Mutating a nanobody against a bacterial DUF6922 domain-containing protein

The target is a bacterial DUF6922 domain-containing protein.

Target sequence: MSNNNEILQQLSKHLFWDVDISEVDVEKHVRFIVERVVTRGNLNDFKLLLKTYTKKMIAQNVVKIRSLDKKTINFLSIYFDIDKKDFRCYS

Starting nanobody, numbered sequentially like the target: EVQLVESGGGQVETGGSLRLSCQASGSITDFLLLAWFRQRPGKEREFVATIDVEDGETTYGSSVKGRFTISRDNAKSTVYLQMNSLKPEDTAVYYCYAAAFIDQSWGQGTQVTVSS

Co-folded model of the target and the binder:
Amino acid sequence: MSNNNEILQQLSKHLFWDVDISEVDVEKHVRFIVERVVTRGNLNDFKLLLKTYTKKMIAQNVVKIRSLDKKTINFLSIYFDIDKKDFRCYS
Amino acid sequence: EVQLVESGGGQVETGGSLRLSCQASGSITDFLLLAWFRQRPGKEREFVATIDVEDGETTYGSSVKGRFTISRDNAKSTVYLQMNSLKPEDTAVYYCYAAAFIDQSWGQGTQVTVSS
Repeated sequence: MSNNNEILQQLSKHLFWDVDISEVDVEKHVRFIVERVVTRGNLNDFKLLLKTYTKKMIAQNVVKIRSLDKKTINFLSIYFDIDKKDFRCYS
Repeated sequence: EVQLVESGGGQVETGGSLRLSCQASGSITDFLLLAWFRQRPGKEREFVATIDVEDGETTYGSSVKGRFTISRDNAKSTVYLQMNSLKPEDTAVYYCYAAAFIDQSWGQGTQVTVSS
């Protein structure tokens, strides 16, 4: 339902400060969008992510992020039911 | 920063019931996730129950499913854990948890002791 370019218009503009937003594709650039929201977004941005992608899709991408702080890992671990050891950046 | 205060713990016989409450210092509708965790003696903190604020979906740990129920009262800014058919292995400190994305809060915990 919300997986078209509407999410790009509703997300915080600072998430994409360094790219041409017209070249971002919701379906091709899932990892990029997920990473920007998870690392730099706010609650509303995260809610938009949940409306756009399935929890499974989001979970598959968050475990691959190279750098997350402890608070973010803890929330994602609880929310998506992911063992912290399954995160790429977990040490 | 939201503060969470648990209450309702205590001592109860096997087969008994308790209802835990968690009072939030702010509106619980501002969170994304509300949960209960517990720490049994000598064990790590473990998941008990969650409620997704957006869609109301609940999840439960396998050892408590069918016996425990998470709920909330938005007007009172309170999260509840109804615990039925209690067993000695349910003895633990129970913690309330709330998250508004990366902003997360934990309560101080309330002791539940289930005697044979």

All structures and effects described here were predicted by computation and assessed at the binding interface; none was measured.

The first mutant changed Leu33 to Tyr in the nanobody's CDR1, where the leucine lay against the target's Ile78 and Tyr79. It scored far below the starting sequence, which remained the working design. The complex could not be modelled with confidence, possibly because a large aromatic ring did not fit the space.

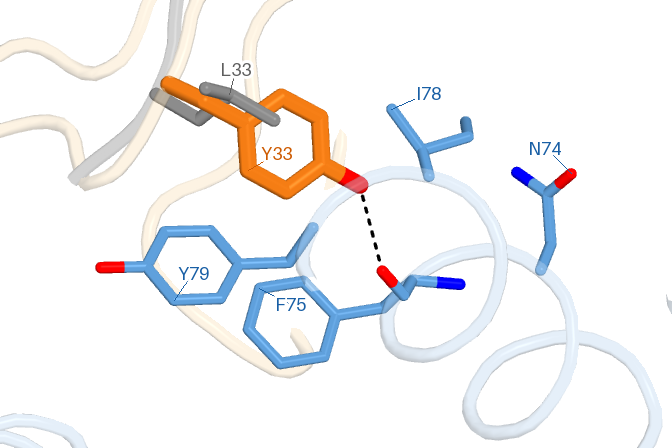
Leu33 to Tyr near the target's Ile78 and Tyr79, with the old side chain in gray, the new one in orange and target residues in blue. Throughout, dashed lines are the polar contacts of just the one model drawn; a bond that most other predictions lack is treated as absent in the text.

Next door in CDR1, Leu32 was changed to Gln. The leucine had rested on a hydrophobic patch formed by the target's Phe46, Leu50, Phe75 and Tyr79. The predicted effect was negative. Glutamine still touched Phe46 and Tyr79, and hydrogen-bonded to the tyrosine, but lost Leu50 and Phe75. The new bond apparently did not repay the lost nonpolar contact.

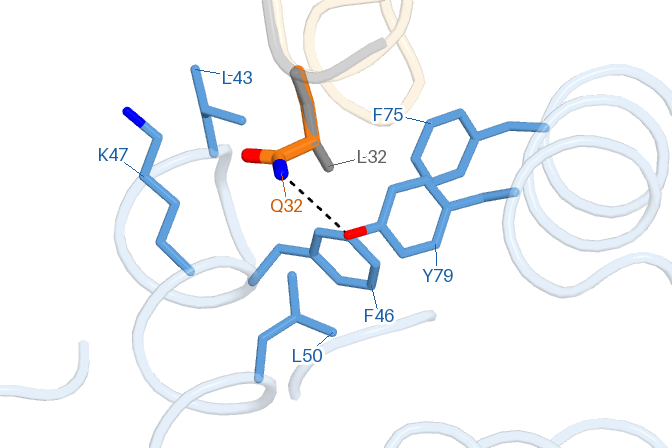
Leu32 to Gln with the target's Phe46, Leu50, Phe75 and Tyr79.

Leu32 to Lys replaced the same leucine, on the same patch, with a charged residue. This mutant was predicted to bind far more weakly, and no reliable binding arrangement emerged. Burying a charge among nonpolar side chains strips it of water, a likely source of the penalty.

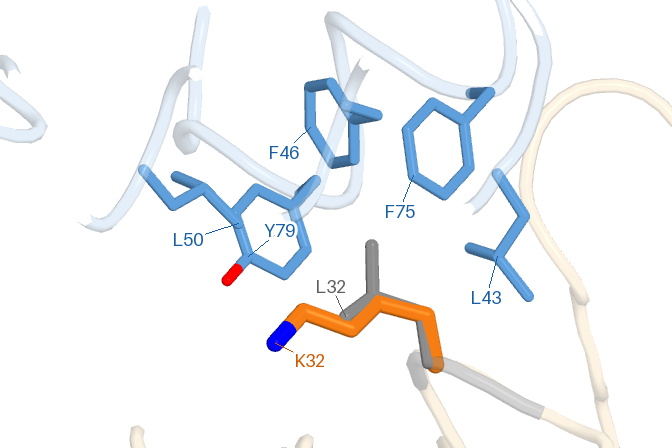
Leu32 to Lys beside the target's Phe46, Leu50, Phe75 and Tyr79.

In CDR3, Gln104 to Ala removed a side chain from a residue that touched the target's Phe75 and hydrogen-bonded to Asn74 and the backbone of Lys71. The mutant scored level with the working design and was not kept. Alanine made no consistent contact, while the nanobody's Ile102 gained contacts with the target's Lys71 and Phe75. Either these compensated, or the glutamine's bonds had contributed little.

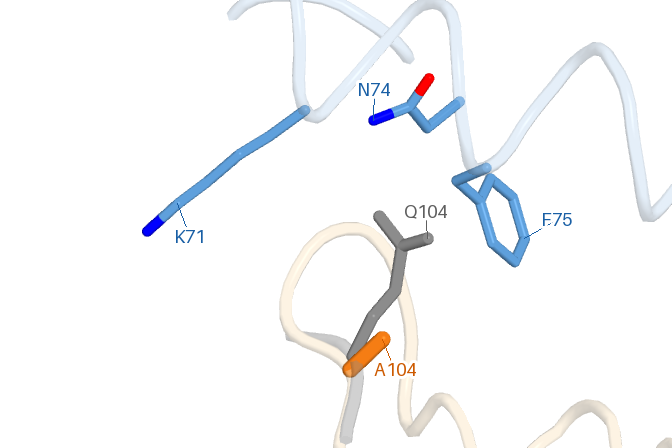
Gln104 to Ala near the target's Lys71, Asn74 and Phe75.

Tyr97, at the base of CDR3, leaned on the target's Ile78. Changing Tyr97 to Asn was expected to hurt. Asparagine had no lasting contact with the target, and the nanobody's Gln104 lost its hydrogen bonds to Lys71 and Asn74, although Ile102 again picked up Lys71 and Phe75. The shorter side chain probably could not bridge the gap that the ring had filled.

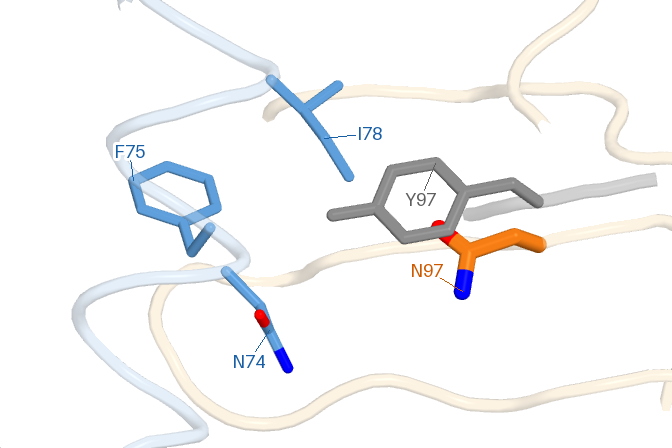
Tyr97 to Asn with the target's Asn74, Phe75 and Ile78.

Another mutant changed Gln104 to Arg, at the CDR3 position that met the target's Lys71, Asn74 and Phe75. It was computed to be strongly unfavorable, and its placement on the target was uncertain. Arginine may have been too long for the site, or repelled by the positive charge of Lys71.

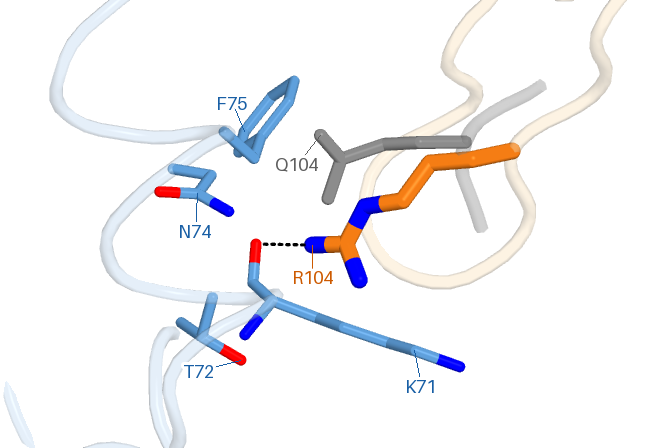
Gln104 to Arg near the target's Lys71, Thr72, Asn74 and Phe75.

Asp30 to Ser altered a CDR1 residue that only grazed the target's Leu43. The predicted effect was neutral, and the aspartate was retained. Serine made the same marginal contact, suggesting that this position lay too far out to matter much.

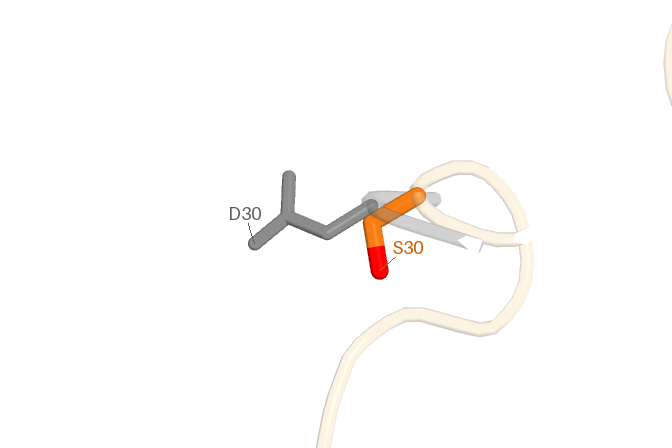
Asp30 to Ser, with no target residue close enough to be drawn.

Leu32 to His put a polar ring in place of the CDR1 leucine that covered the target's Phe46, Leu50, Phe75 and Tyr79. The mutant scored below the working design, and the prediction did not settle on a trustworthy complex. Glutamine, lysine and histidine differ in shape but are all more polar than leucine, so their shared decline pointed to a preference for a nonpolar side chain.

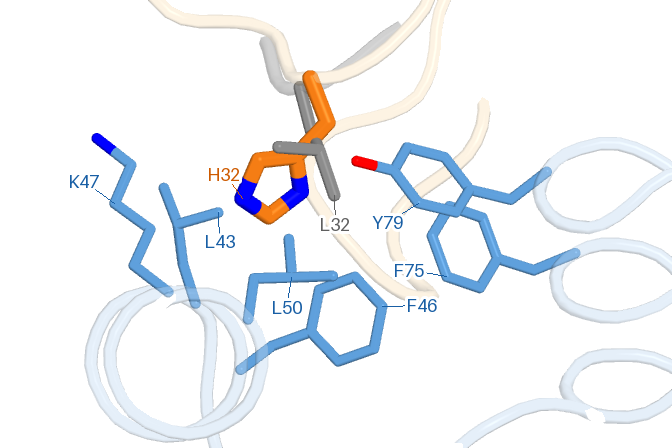
Leu32 to His among the target's Phe46, Leu50, Phe75 and Tyr79.

Gln104 to Trp exchanged the CDR3 amide next to the target's Lys71, Asn74 and Phe75 for an indole ring. Much weaker binding was predicted, with no dependable model of the complex. Since alanine was tolerated while both arginine and uncharged tryptophan were costly, limited room was the simplest explanation.

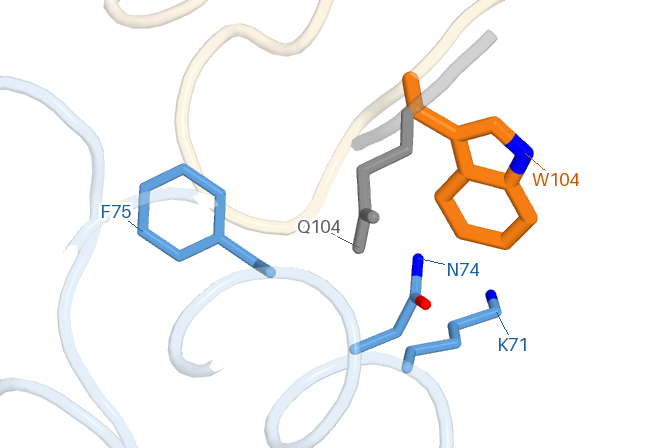
Gln104 to Trp beside the target's Lys71, Asn74 and Phe75.

Elsewhere in CDR3, Ile102 sat against the target's Thr72. The mutation Ile102 to Lys was computed to be favorable, and this mutant became the working design. Lysine kept the Thr72 contact and added hydrogen bonds to the backbone of the target's Val38 and Thr39. Those residues lie at the end of a helix, where free carbonyl oxygens can accept bonds from an amino group. Lysine's long, flexible chain probably let it reach them.

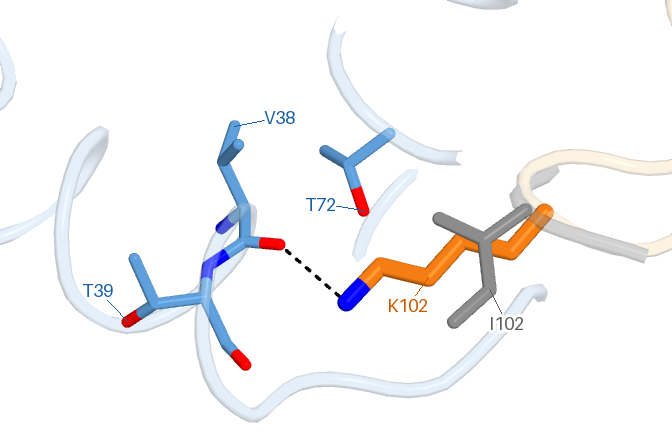
Ile102 to Lys with the target's Val38, Thr39 and Thr72.

In CDR2, Glu57 to Asp shortened a side chain that formed a salt bridge with the target's Lys55. The mutant scored about the same as the working design and was set aside. Aspartate only brushed Lys55, so the salt bridge seemed to be worth little, as is common for ion pairs exposed to water.

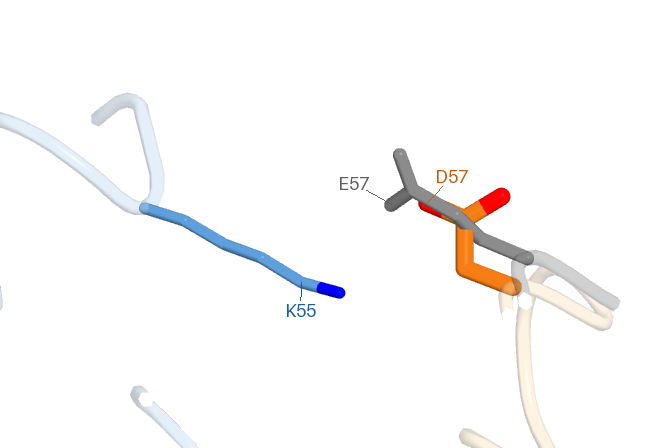
Glu57 to Asp near the target's Lys55.

Lys102 to Ser replaced the newly introduced CDR3 lysine, which touched the target's Thr72 and bonded to the backbone of Val38 and Thr39. The predicted effect was negative, and lysine stayed. Serine lost those bonds and made only faint contact with the target's Lys71 and Thr72. Polarity alone was apparently insufficient: the position seemed to need both reach, which serine lacked, and a hydrogen-bond donor, which isoleucine's side chain lacked.

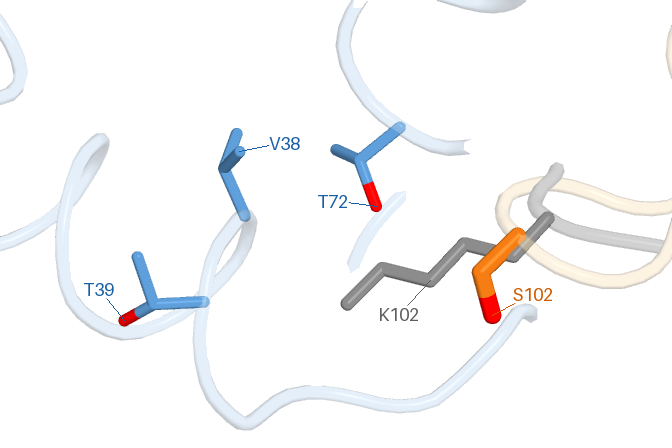
Lys102 to Ser with the target's Val38, Thr39 and Thr72.

Tyr97 to Ile swapped the CDR3 ring lying on the target's Ile78 for a branched aliphatic group. This was expected to hurt badly. Isoleucine held no stable contact, the nanobody's Glu54 lost its salt bridge to the target's Lys47, and Gln104 lost its bond to the Lys71 backbone. New interactions appeared, from the nanobody's Lys102 to Lys71 and Thr72 and from its Asp103 to Lys71, but did not make up the difference. With both a polar and a nonpolar replacement scoring lower, tyrosine's length and shape seemed to be what mattered.

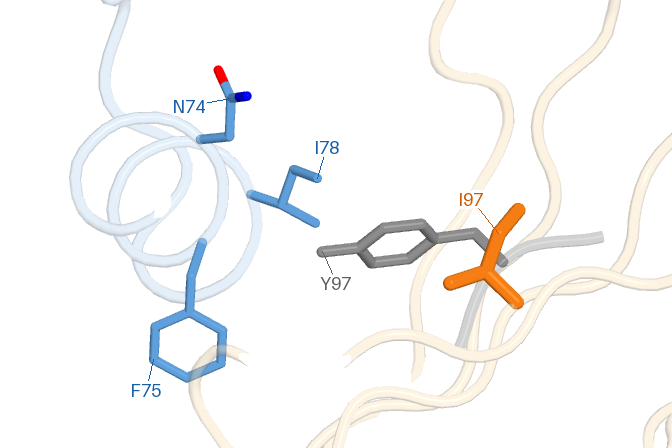
Tyr97 to Ile near the target's Asn74, Phe75 and Ile78.

Back in CDR1, Leu33 to Val trimmed the residue that lay against the target's Ile78 and Tyr79. The mutant was predicted to bind more tightly and became the working design, carrying Lys102 with it. Valine kept both contacts and added the target's Phe75, although the nanobody's Glu54 lost its salt bridge to Lys47 and its Lys102 moved off Thr72. A compact nonpolar residue may have let the surfaces sit closer, consistent with the heavy penalty for tyrosine here.

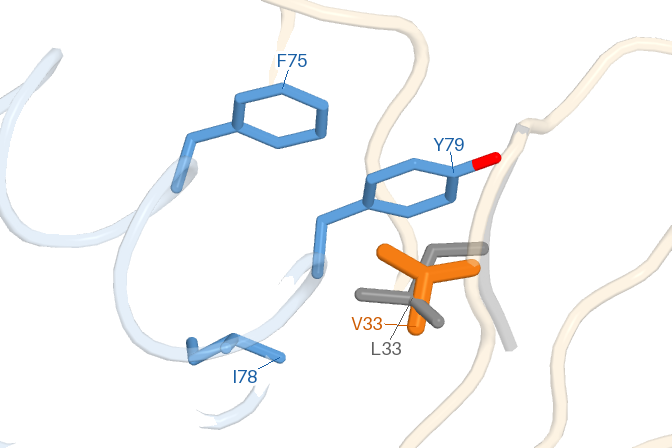
Leu33 to Val with the target's Phe75, Ile78 and Tyr79.

Ala99 to Val enlarged a CDR3 residue whose methyl group touched the target's Phe75. It scored far below the working design, and no convincing bound position was found. The alanine presumably filled a tight space against the ring, leaving no room for a branched side chain.

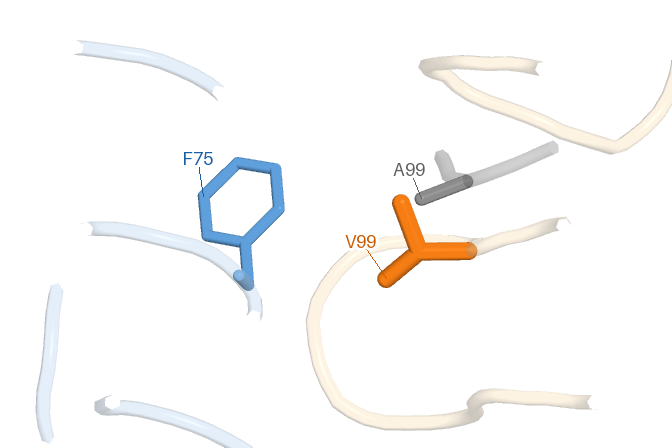
Ala99 to Val beside the target's Phe75.

In CDR2, Asp52 formed a salt bridge with the target's Lys55 and a hydrogen bond with Tyr79. Changing Asp52 to Asn removed the charge while preserving the size. The mutation was expected to help and joined Val33 and Lys102 in the working design. Asparagine itself scarcely touched either partner, but the nanobody's framework Phe47 and CDR2 Thr50 now met the target's Ile78. Meanwhile, the nanobody's Leu32 lost contact with the target's Lys47, Tyr97 left Ile78, and Lys102 lost its bond to Thr39. These mixed changes did not clearly explain the gain, though a neutral amide may have been easier to shield from water.

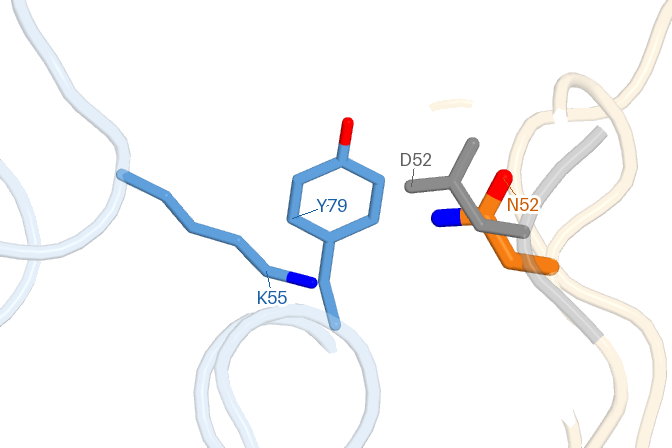
Asp52 to Asn near the target's Lys55 and Tyr79.

Phe101 to Arg replaced a CDR3 ring nestled among the target's Val38, Asn42, Leu43, Phe46 and Phe75. The predicted effect was strongly negative, and phenylalanine was kept. Arginine still touched Phe46 and Phe75 and hydrogen-bonded to the backbone of Val38 and Gly41, but no longer packed against Val38, Asn42 or Leu43. The nanobody's Val33 also lost Phe75, and its Lys102 lost the bond to Val38. As at position 32, new hydrogen bonds seemed a poor exchange for a well-fitted hydrophobic group.

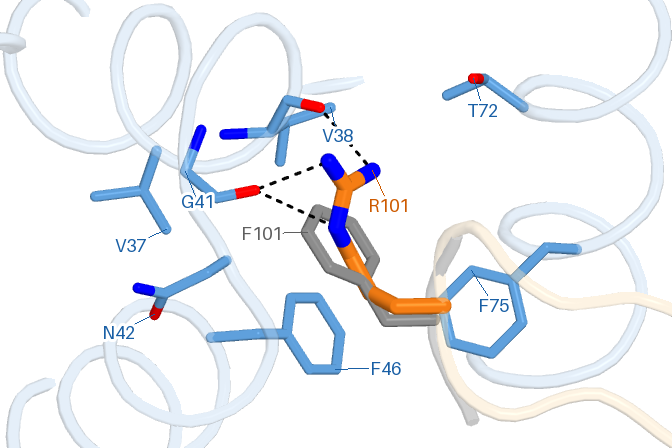
Phe101 to Arg with the target's Val38, Gly41, Asn42, Phe46 and Phe75.

The best design overall therefore combined Leu33 to Val, Asp52 to Asn and Ile102 to Lys. It scored far above the starting nanobody, and its interface was predicted with confidence.

Final sequence: EVQLVESGGGQVETGGSLRLSCQASGSITDFLVLAWFRQRPGKEREFVATINVEDGETTYGSSVKGRFTISRDNAKSTVYLQMNSLKPEDTAVYYCYAAAFKDQSWGQGTQVTVSS

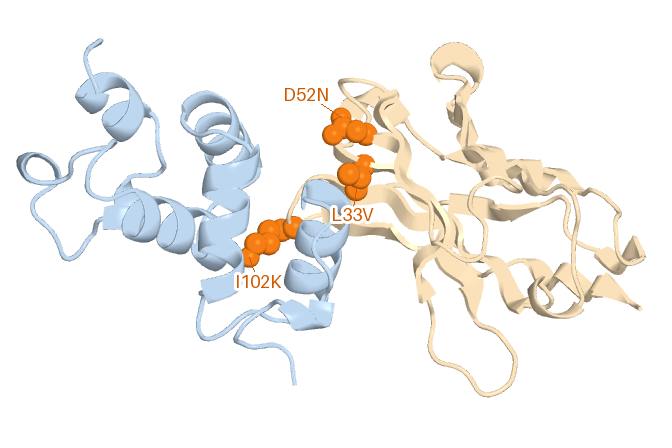
The final complex, with the target in pale blue, the nanobody in pale orange and the side chains that differ from the start as orange spheres.

Taken together, the predictions favored close nonpolar coverage of the target's Leu43, Phe46, Phe75, Ile78 and Tyr79. In the nanobody, this called for leucine at 32, an aromatic ring at 101, a compact hydrophobic residue at 33 and a small one at 99, with Phe37, Phe47 and Thr50 gathered on the target's Ile78. Tyrosine was preferred at 97, where it ended up hydrogen-bonded to the target's Asn74. Position 102 favored a long donor able to reach the backbone of the target's Val38, and position 52 a neutral amide, while the salt bridges to the target's Lys47 and Lys55 appeared dispensable. The changes to avoid, according to the predictions, were polar or charged residues at 32 and 101, added bulk at 33, 99 and 104, and shorter side chains at 97 and 102.